# Designing a minibinder against a DUF1048 protein

The target is a DUF1048 domain-containing protein from Actinomycetes; the sequence shown may be just one domain of it. Its site is mostly helical, includes one loop, and mixes hydrophobic and charged side chains.

Target sequence: MRNPIEYIVGDLEAKKQWREYKTRVKALPSAYRTAYKGLERYATIFGPVDHSDSMMNMFGDLVDLMERAAVDGHPVRDVVGEDPTDFMESFIDAYRGNGKSFVEKERFKLADSLDRAVAEQESRSAGEGGRQ

Starting binder, 83 residues: SSPVVALVIKGDVKVLEALTDEEVKDVIRELIDRKDHETIYRVYRKVESENIFDAVLDAIFESPQVDEVVSKMAVYSEIYNNN

Backbone model:
Amino acid sequence: MRNPIEYIVGDLEAKKQWREYKTRVKALPSAYRTAYKGLERYATIFGPVDHSDSMMNMFGDLVDLMERAAVDGHPVRDVVGEDPTDFMESFIDAYRGNGKSFVEKERFKLADSLDRAVAEQESRSAGEGGRQ
Amino acid sequence: SSPVVALVIKGDVKVLEALTDEEVKDVIRELIDRKDHETIYRVYRKVESENIFDAVLDAIFESPQVDEVVSKMAVYSEIYNNN
């Protein structure tokens, strides 16, 4: 038998998680938010996963990717590629079974790409300064 | 039972565009209470307004029944998109 207090606390935590998620989406820069809303709609219609926790994990990871790209100046096109439907289907597939493996791989690829971009900027800045 | 809910059950999703976000949430909450998950799926499949779509998602994820609703959305997505 569930404790009524535990049920109420769990419901409040889930609502807080959703509200925080909505705030993160609203805070995305314009281009990233526009792309995100399209991906969110696509996932809702064509790719809802069968557990709410997995669905929230998928949304959280997707907004993580957009936030990271926006902070690091990585264009939206580089995140989703030339075929946003293919991107989103591949993304969703990682959550339909048991895993975050797609997200973990894409986060690693994104982070690696941005690390290379940062290294290129640091090398250019050193060169621009005339080695001063 | 709201006349708006009856219209939505019959497939008139455009009536939602005349409602406030909170009124849309009330419609979805009633559909959740009725266990009419197929109508919920048809709503967000057909709604084109971003504000209304967001209100539908808010009602689903704010519901204590979110686990059941999300599970059924996956079922209806397969039915509607795979024939």
């Amino acid at each position: 038998m569930r404790n009524p207090i535990e049920y109420i606390v769990g419901d409040l935590e889930a609502k807080k998680q959703w509200r925080e998620y909505k705030t993160r989406v609203k805070a995305l820069p314009s281009a990233y938010r526009t792309a995100y809303k399209g991906l969110e709609r696509y996932a809702t219609i064509f790719g809802p996963v069968d557990h709410s926790d997995s669905m929230m994990n998928m949304f959280g990871d997707l907004v993580d990717l957009m936030e990271r790209a926006a902070v690091d100046g990585h264009p939206v096109r580089d995140v989703v590629g030339e075929d946003p439907t293919d991107f989103m289907e591949s993304f969703i597939d990682a959550y339909r079974g048991n895993g975050k493996s797609f997200v973990e791989k894409e986060r690693f690829k994104l982070a690696d790409s941005l690390d290379r971009a940062v290294a290129e900027q640091e090398s250019r800045s050193a060169g621009e300064g005339g080695r001063q | 039972s709201s006349p708006v809910v009856a219209l939505v059950i019959k497939g008139d999703v455009k009536v939602l565009e005349a409602l406030t976000d909170e009124e849309v949430k009330d419609v979805i909450r009633e559909l959740i209470d009725r266990k009419d998950h197929e109508t919920i799926y048809r709503v967000y499949r057909k709604v084109e307004s971003e504000n209304i779509f967001d209100a539908v998602l808010d009602a689903i994820f704010e519901s204590p029944q979110v686990d059941e609703v999300v599970s059924k959305m996956a079922v209806y997505s397969e039915i509607y998109n795979n024939n």

All structures and binding effects here are computed predictions, not measurements. Each step makes substitutions in the binder and is compared with the baseline, the best design so far, which changes only where stated.

## Across the binder's contact helices

Q: Step 1 pairs Asp54→Gln with Asp67→Leu. Asp54 forms a salt bridge with target Lys37, close to the like-charged Glu40, and Asp67 hydrogen-bonds to target Ser52, near Asp53. What happens?

A: The pair is predicted to be severely damaging, and no reliable pose emerges. The polar contacts may be worth more than relief from charge repulsion, but neither substitution is tested alone.

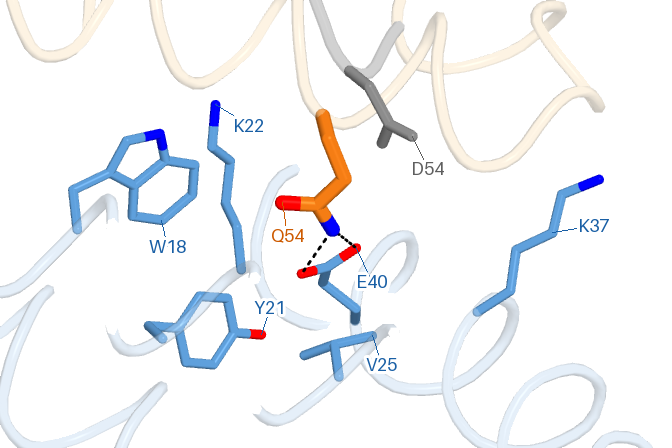
Asp54→Gln near target Trp18, Lys37 and Glu40, with the old side chain gray, the new one orange and target residues blue. Here and below, any dashes link polar atoms that lie close in one sampled model; the discussion ignores those that don't recur across predictions.

Q: Step 2 combines Arg45→Val and Asn81→Phe. Arg45 grazes target Arg41 and Ile45, while Asn81 hydrogen-bonds to the Ile45 backbone and rests on target Phe46. How does it rank?

A: About level with the baseline. Val45 makes a backbone hydrogen bond to Arg41, and both new residues contact Ile45, with Phe81 also meeting Phe46. These contacts may offset the lost asparagine bond.

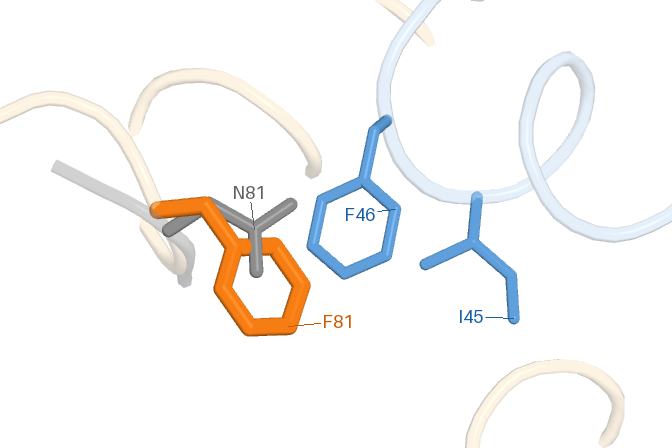
Asn81→Phe beside target Ile45 and Phe46, with the old binder overlaid on the new pose.

Q: Step 3 makes Val27→Ile, away from the interface in helix 3, and Pro64→Ala, at a loop residue that brushes target Tyr7 and Asp11. What is the effect?

A: The pair is predicted to be neutral. Contacts at both positions stay as they were, probably too marginal to matter.

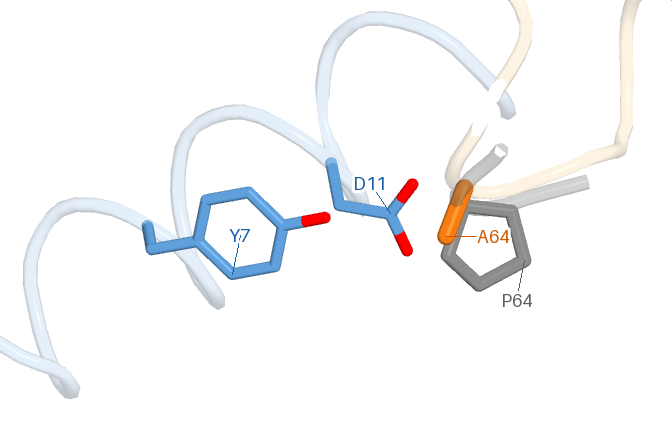
Pro64→Ala near target Tyr7 and Asp11.

Q: Step 4 is Asp58→Glu in helix 5. Asp58 hydrogen-bonds to target Trp18 and forms a salt bridge with target Lys22. What does an extra methylene do?

A: It is expected to reduce affinity. Glu58 rests against Trp18 but makes neither polar contact. The charge is unchanged, so the longer side chain probably misplaces the carboxylate.

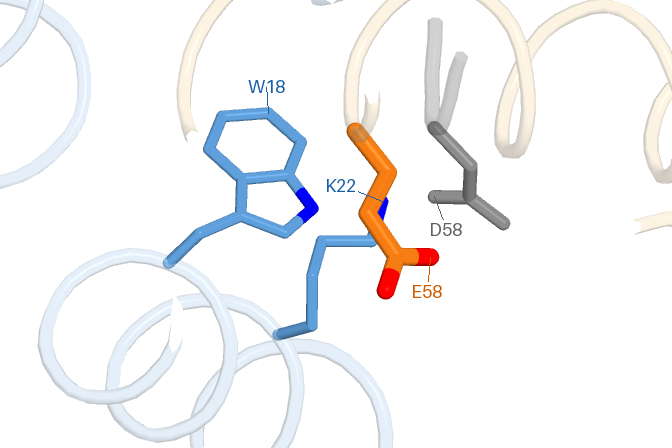
Asp58→Glu beside target Trp18 and Lys22.

## Helix 5 and the scaffold

Q: Step 5 is Val56→Thr, at a helix 5 position with no lasting target contact. How does it fare?

A: It comes out ahead in the prediction, and Thr56 joins the baseline. Threonine makes no steady contact either. Binder Arg45 gains a backbone hydrogen bond to target Arg41, while binder Tyr41 and Leu57 lose packing on target Ile45 and Glu40, respectively. These shifts do not clearly explain the gain.

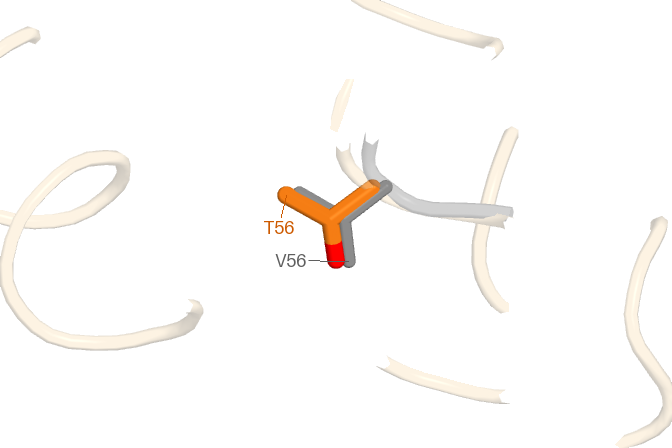
Val56→Thr, with no target residue close enough to draw.

Q: Step 6 is Arg34→Leu in helix 3, also clear of the target. Does the ranking move?

A: Hardly: the substitution is predicted to be tolerated. Leu34 likewise stays off the interface, which is probably why, although binder Tyr44 picks up a backbone hydrogen bond to target Arg41.

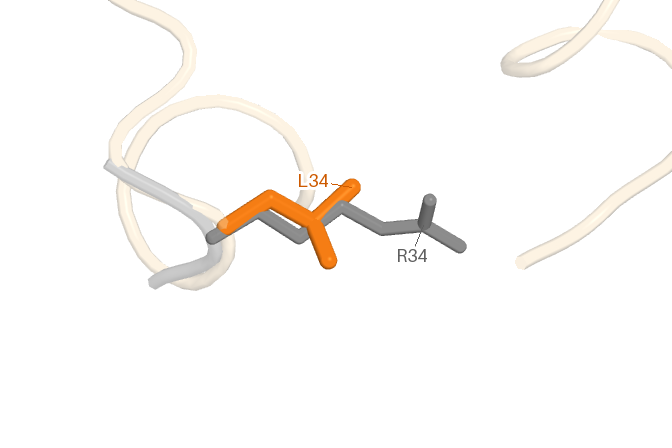
Arg34→Leu, with no target residue within drawing range.

Q: Step 7 is Glu62→Asn, where the glutamate only skims target Lys15 and Trp18. What follows?

A: The design ranks lower. Asn62 skims the same residues, and packing is both gained and lost elsewhere. A negative charge near Lys15 may help even without a steady salt bridge.

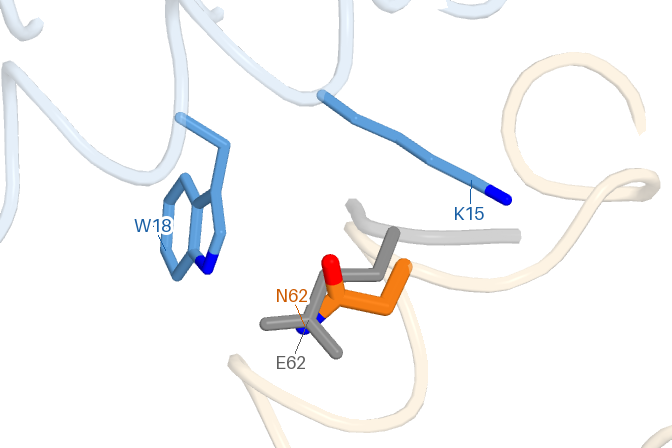
Glu62→Asn near target Lys15 and Trp18.

Q: Step 8 is Phe61→Ile. Phe61 sits against target Trp18, Met55, Met56 and Phe59. What comes of exchanging one hydrophobic residue for another?

A: The variant falls far behind in the prediction and cannot be placed confidently. A smaller, branched side chain probably cannot fill this aromatic and methionine pocket as the flat ring does.

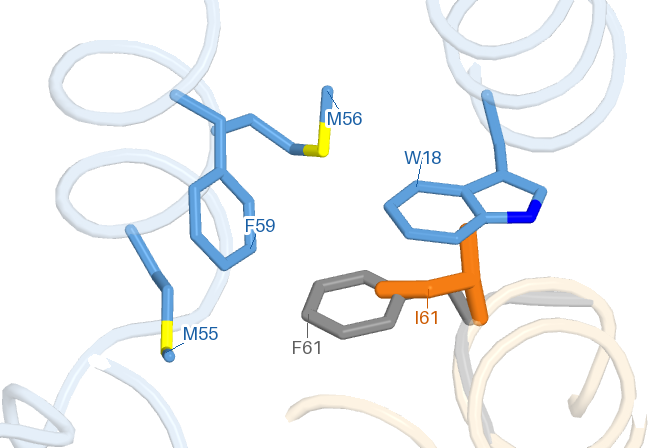
Phe61→Ile among target Trp18, Met55, Met56 and Phe59, with the variant overlaid on the earlier pose.

## Helices 4 and 6 and their surroundings

Q: Step 9 joins Leu7→Ala, off the interface in helix 1, with Tyr44→Leu in helix 4. Tyr44 hydrogen-bonds to the backbone of target Thr44 and lies against it and Ile45. What is the result?

A: The pair is expected to enhance affinity, and both enter the baseline. Ala7 stays clear of the target. Leu44 still touches Thr44 and makes a backbone hydrogen bond to target Arg41, while binder Tyr41 regains its packing on Ile45. Leucine may let helix 4 settle better, but the credit cannot be divided between the substitutions.

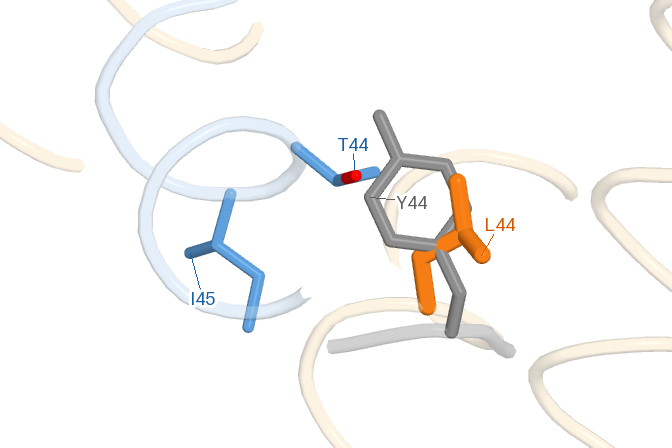
Tyr44→Leu beside target Thr44 and Ile45.

Q: Step 10 is Val66→Leu in helix 6, where valine leans on target Ser52. What does the added bulk do?

A: It is predicted to be neutral. Leu66 keeps the same contact, suggesting spare room but nothing further to grip.

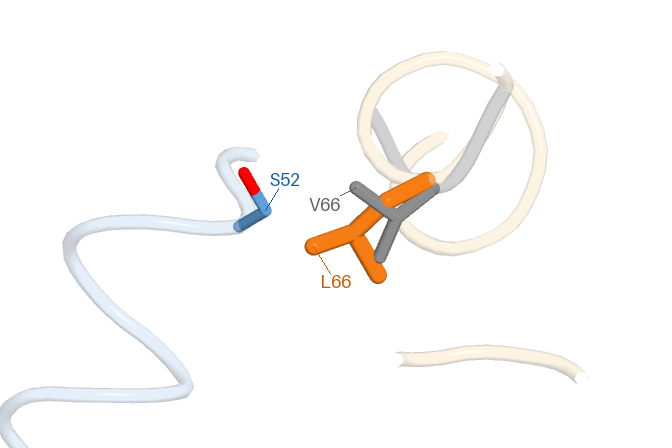
Val66→Leu beside target Ser52, with the old binder overlaid on the new pose.

Q: Step 11 makes Glu62→Ser and Val70→Ala. Glu62 lightly touches target Lys15 and Trp18, and Val70 covers target Ser52 and Met55. How does it compare?

A: The pair is predicted to be deleterious. Ser62 remains marginal, and Ala70 no longer reaches Met55. Lost packing may contribute, but so may the lost charge at 62, as step 7 suggests.

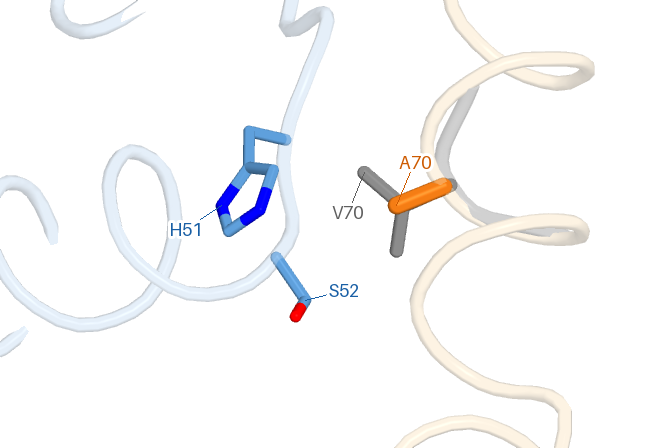
Val70→Ala near target His51 and Ser52, with the old binder overlaid on the new pose.

Q: Step 12 couples Ser63→Tyr with Ser77→Met. Ser63, in a loop, grazes target Asp11; Ser77 hydrogen-bonds to the backbone of target Ile45 and touches Pro48. Where does it land?

A: It ranks lower. Tyr63 finds no steady partner. Met77 contacts target Ile45, Phe46 and Val49 but cannot make the hydroxyl's bond, and binder Met73 loses target Pro48. The small polar residue may suit this spot better, though its role is not isolated.

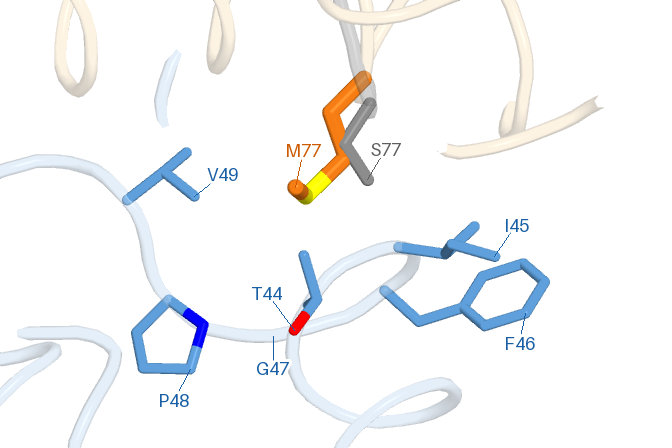
Ser77→Met beside the target stretch from Thr44 to Val49.

Q: Step 13 combines Pro64→Tyr and Met73→Trp. Pro64 now has a backbone hydrogen bond to target Tyr7, and Met73 rests on target Pro48. What do the aromatic rings do?

A: Together they come out behind in the prediction. Tyr64 keeps the bond and adds target Asp11, while Trp73 extends to target Thr44 and Met55. Several contacts appear elsewhere, but binder Val70 loses Met55. Crowding is possible, though the contacts give no clear explanation.

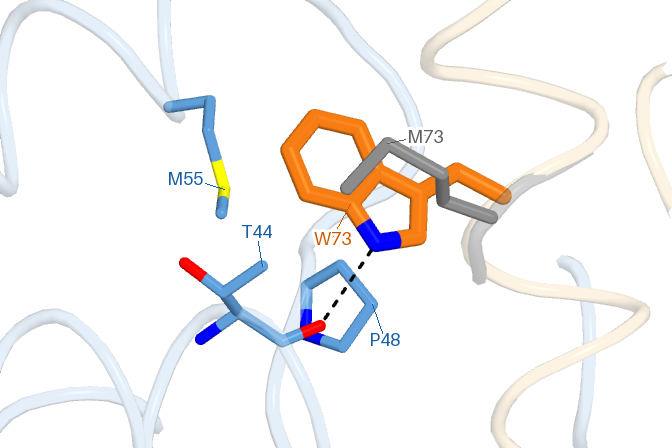
Met73→Trp among target Thr44, Pro48 and Met55.

## Around the target's Trp18, Lys37 and Asp50

Q: Step 14 is Leu57→Pro in helix 5, where leucine lies against target Trp18. What happens?

A: The variant ranks far lower, with no dependable pose. Proline lacks a backbone NH and probably distorts the helix that carries Asp58 and Phe61, besides removing leucine's packing surface.

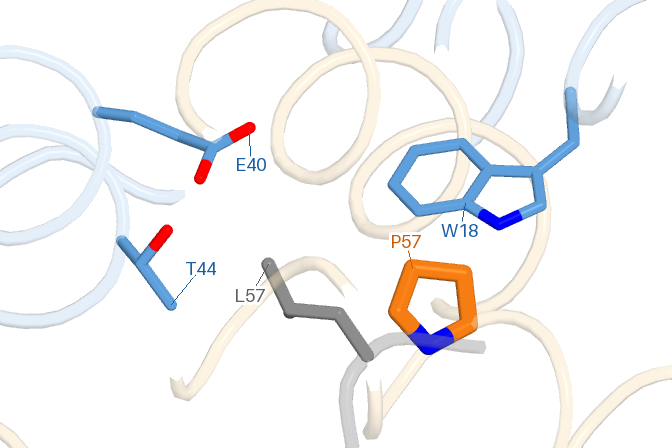
Leu57→Pro near target Trp18, Glu40 and Thr44, with the variant overlaid on the earlier pose.

Q: Step 15 is Asp58→Ile, replacing the polar partner of target Trp18 and Lys22. How does a hydrophobic side chain fare?

A: It is expected to reduce affinity sharply. Ile58 merely brushes Lys22, and binder Phe61 loses target Phe59. Losing both polar contacts is the likely cause, now with no charge left to complement the lysine.

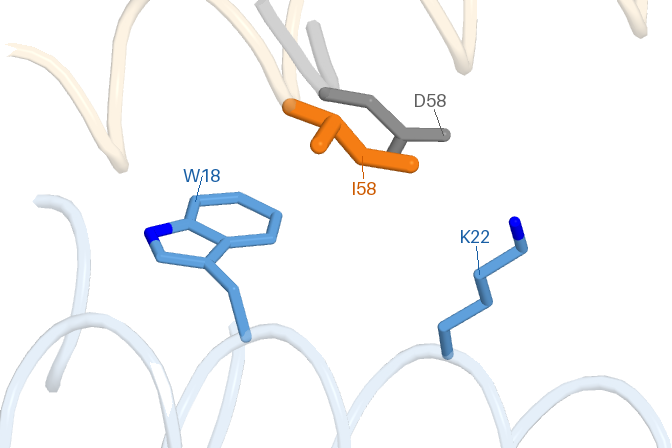
Asp58→Ile beside target Trp18 and Lys22.

Q: Step 16 is Glu50→Asp in helix 5, where glutamate lies against target Lys37. What does shortening it do?

A: The change is predicted to be tolerated. Asp50 in the binder makes no steady contact, so that touch on Lys37 probably contributes little.

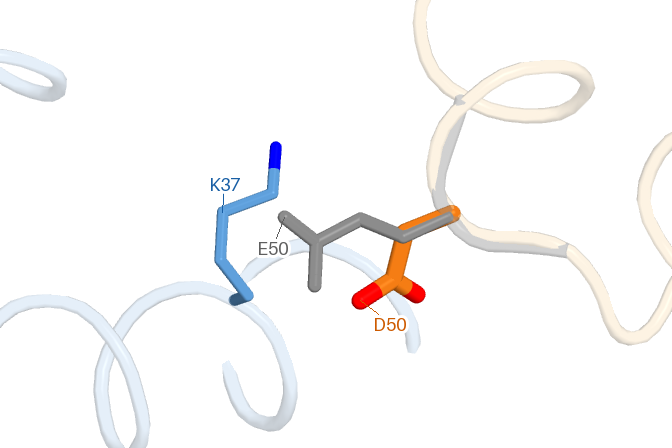
Glu50→Asp near target Lys37.

Q: Step 17 pairs Asp58→Glu with Phe61→Asn. Asp58 bonds to target Trp18 and Lys22, and Phe61 occupies the pocket of Trp18, Met55, Met56 and Phe59. What is the outcome?

A: The pair is predicted to be highly deleterious and yields no trustworthy pose. Glu58 already ranked lower alone, and a small polar amide probably suits the hydrophobic pocket poorly.

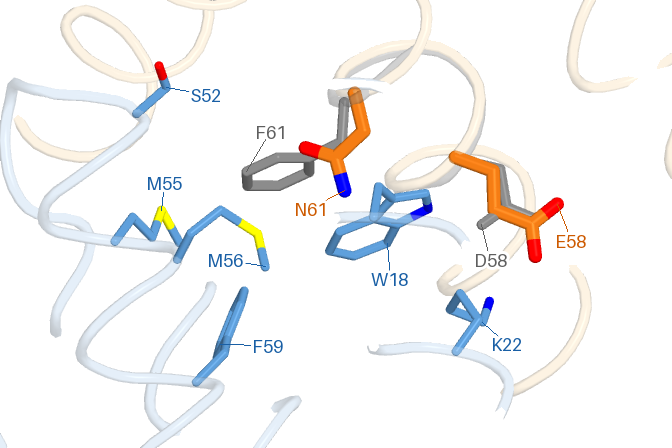
Phe61→Asn and Asp58→Glu near target Trp18, Lys22, Met55, Met56 and Phe59, with the variant overlaid on the earlier pose.

Q: Step 18 is Ser71→Lys in helix 6, where serine touches target Asp50. What does a positive charge bring?

A: The ranking is essentially unchanged. Lys71 contacts target Phe102 instead of pairing with Asp50, apparently trading one minor contact for another.

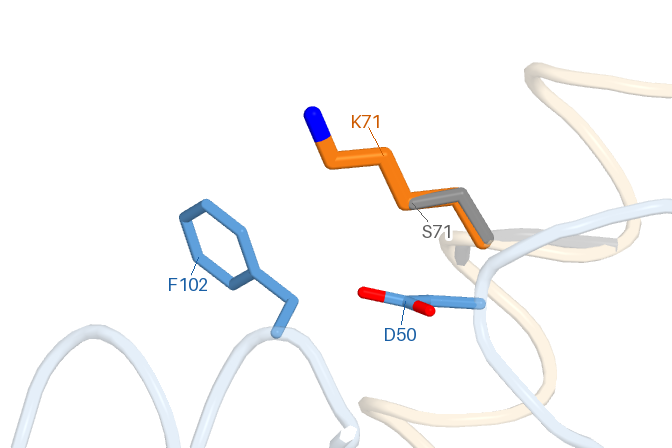
Ser71→Lys near target Asp50 and Phe102.

Q: Step 19 is Asp58→Val, at the residue bonded to target Trp18 and Lys22. How does a side chain of similar size compare?

A: It comes out far behind in the prediction. Val58 touches Trp18 but makes neither polar contact. With the glutamate and isoleucine results, this suggests that both charge and reach matter here.

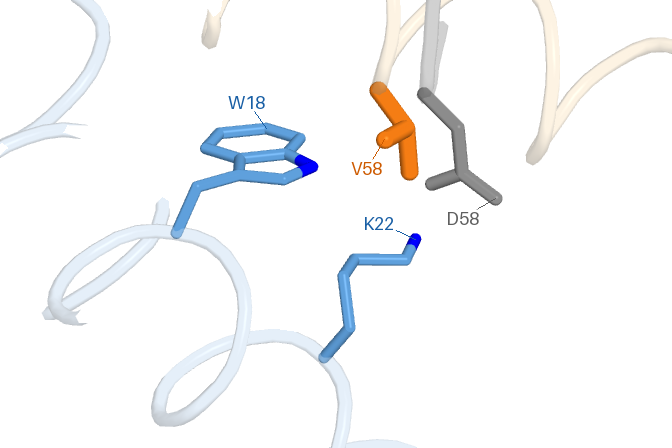
Asp58→Val beside target Trp18 and Lys22.

## The whole interface

The best design carries Leu7→Ala, Tyr44→Leu and Val56→Thr. It ranks far higher than the start, and its interface is predicted with confidence.

Final sequence: SSPVVAAVIKGDVKVLEALTDEEVKDVIRELIDRKDHETIYRVLRKVESENIFDATLDAIFESPQVDEVVSKMAVYSEIYNNN

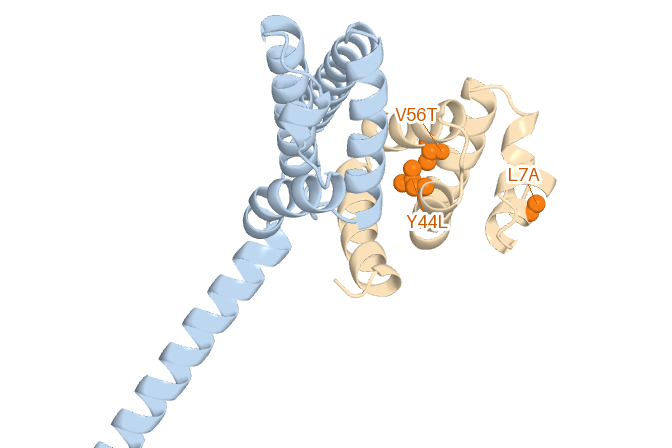
The final complex, target pale blue and binder pale orange, with side chains that differ from the start as orange spheres.

The predictions favor an intact helix 5 with three features: an aromatic ring at binder position 61 for the target's Trp18, Met55, Met56 and Phe59 pocket; a short carboxylate at 58 for Trp18 and Lys22; and leucine at 57 against Trp18. They also favor Glu62 near target Lys15 and, for unclear reasons, Thr56.

On evidence from paired substitutions only, they favor Leu44 together with Ala7, and keeping binder Asp54 for target Lys37, Asp67 for Ser52, Val70 for Met55 and Ser77 for the Ile45 backbone. Binder positions 34, 50, 66 and 71 accept the changes tried.

The predictions argue against proline at 57, a longer or hydrophobic residue at 58, a smaller non-aromatic residue at 61, and adding bulk around helix 6 simply to gain contacts.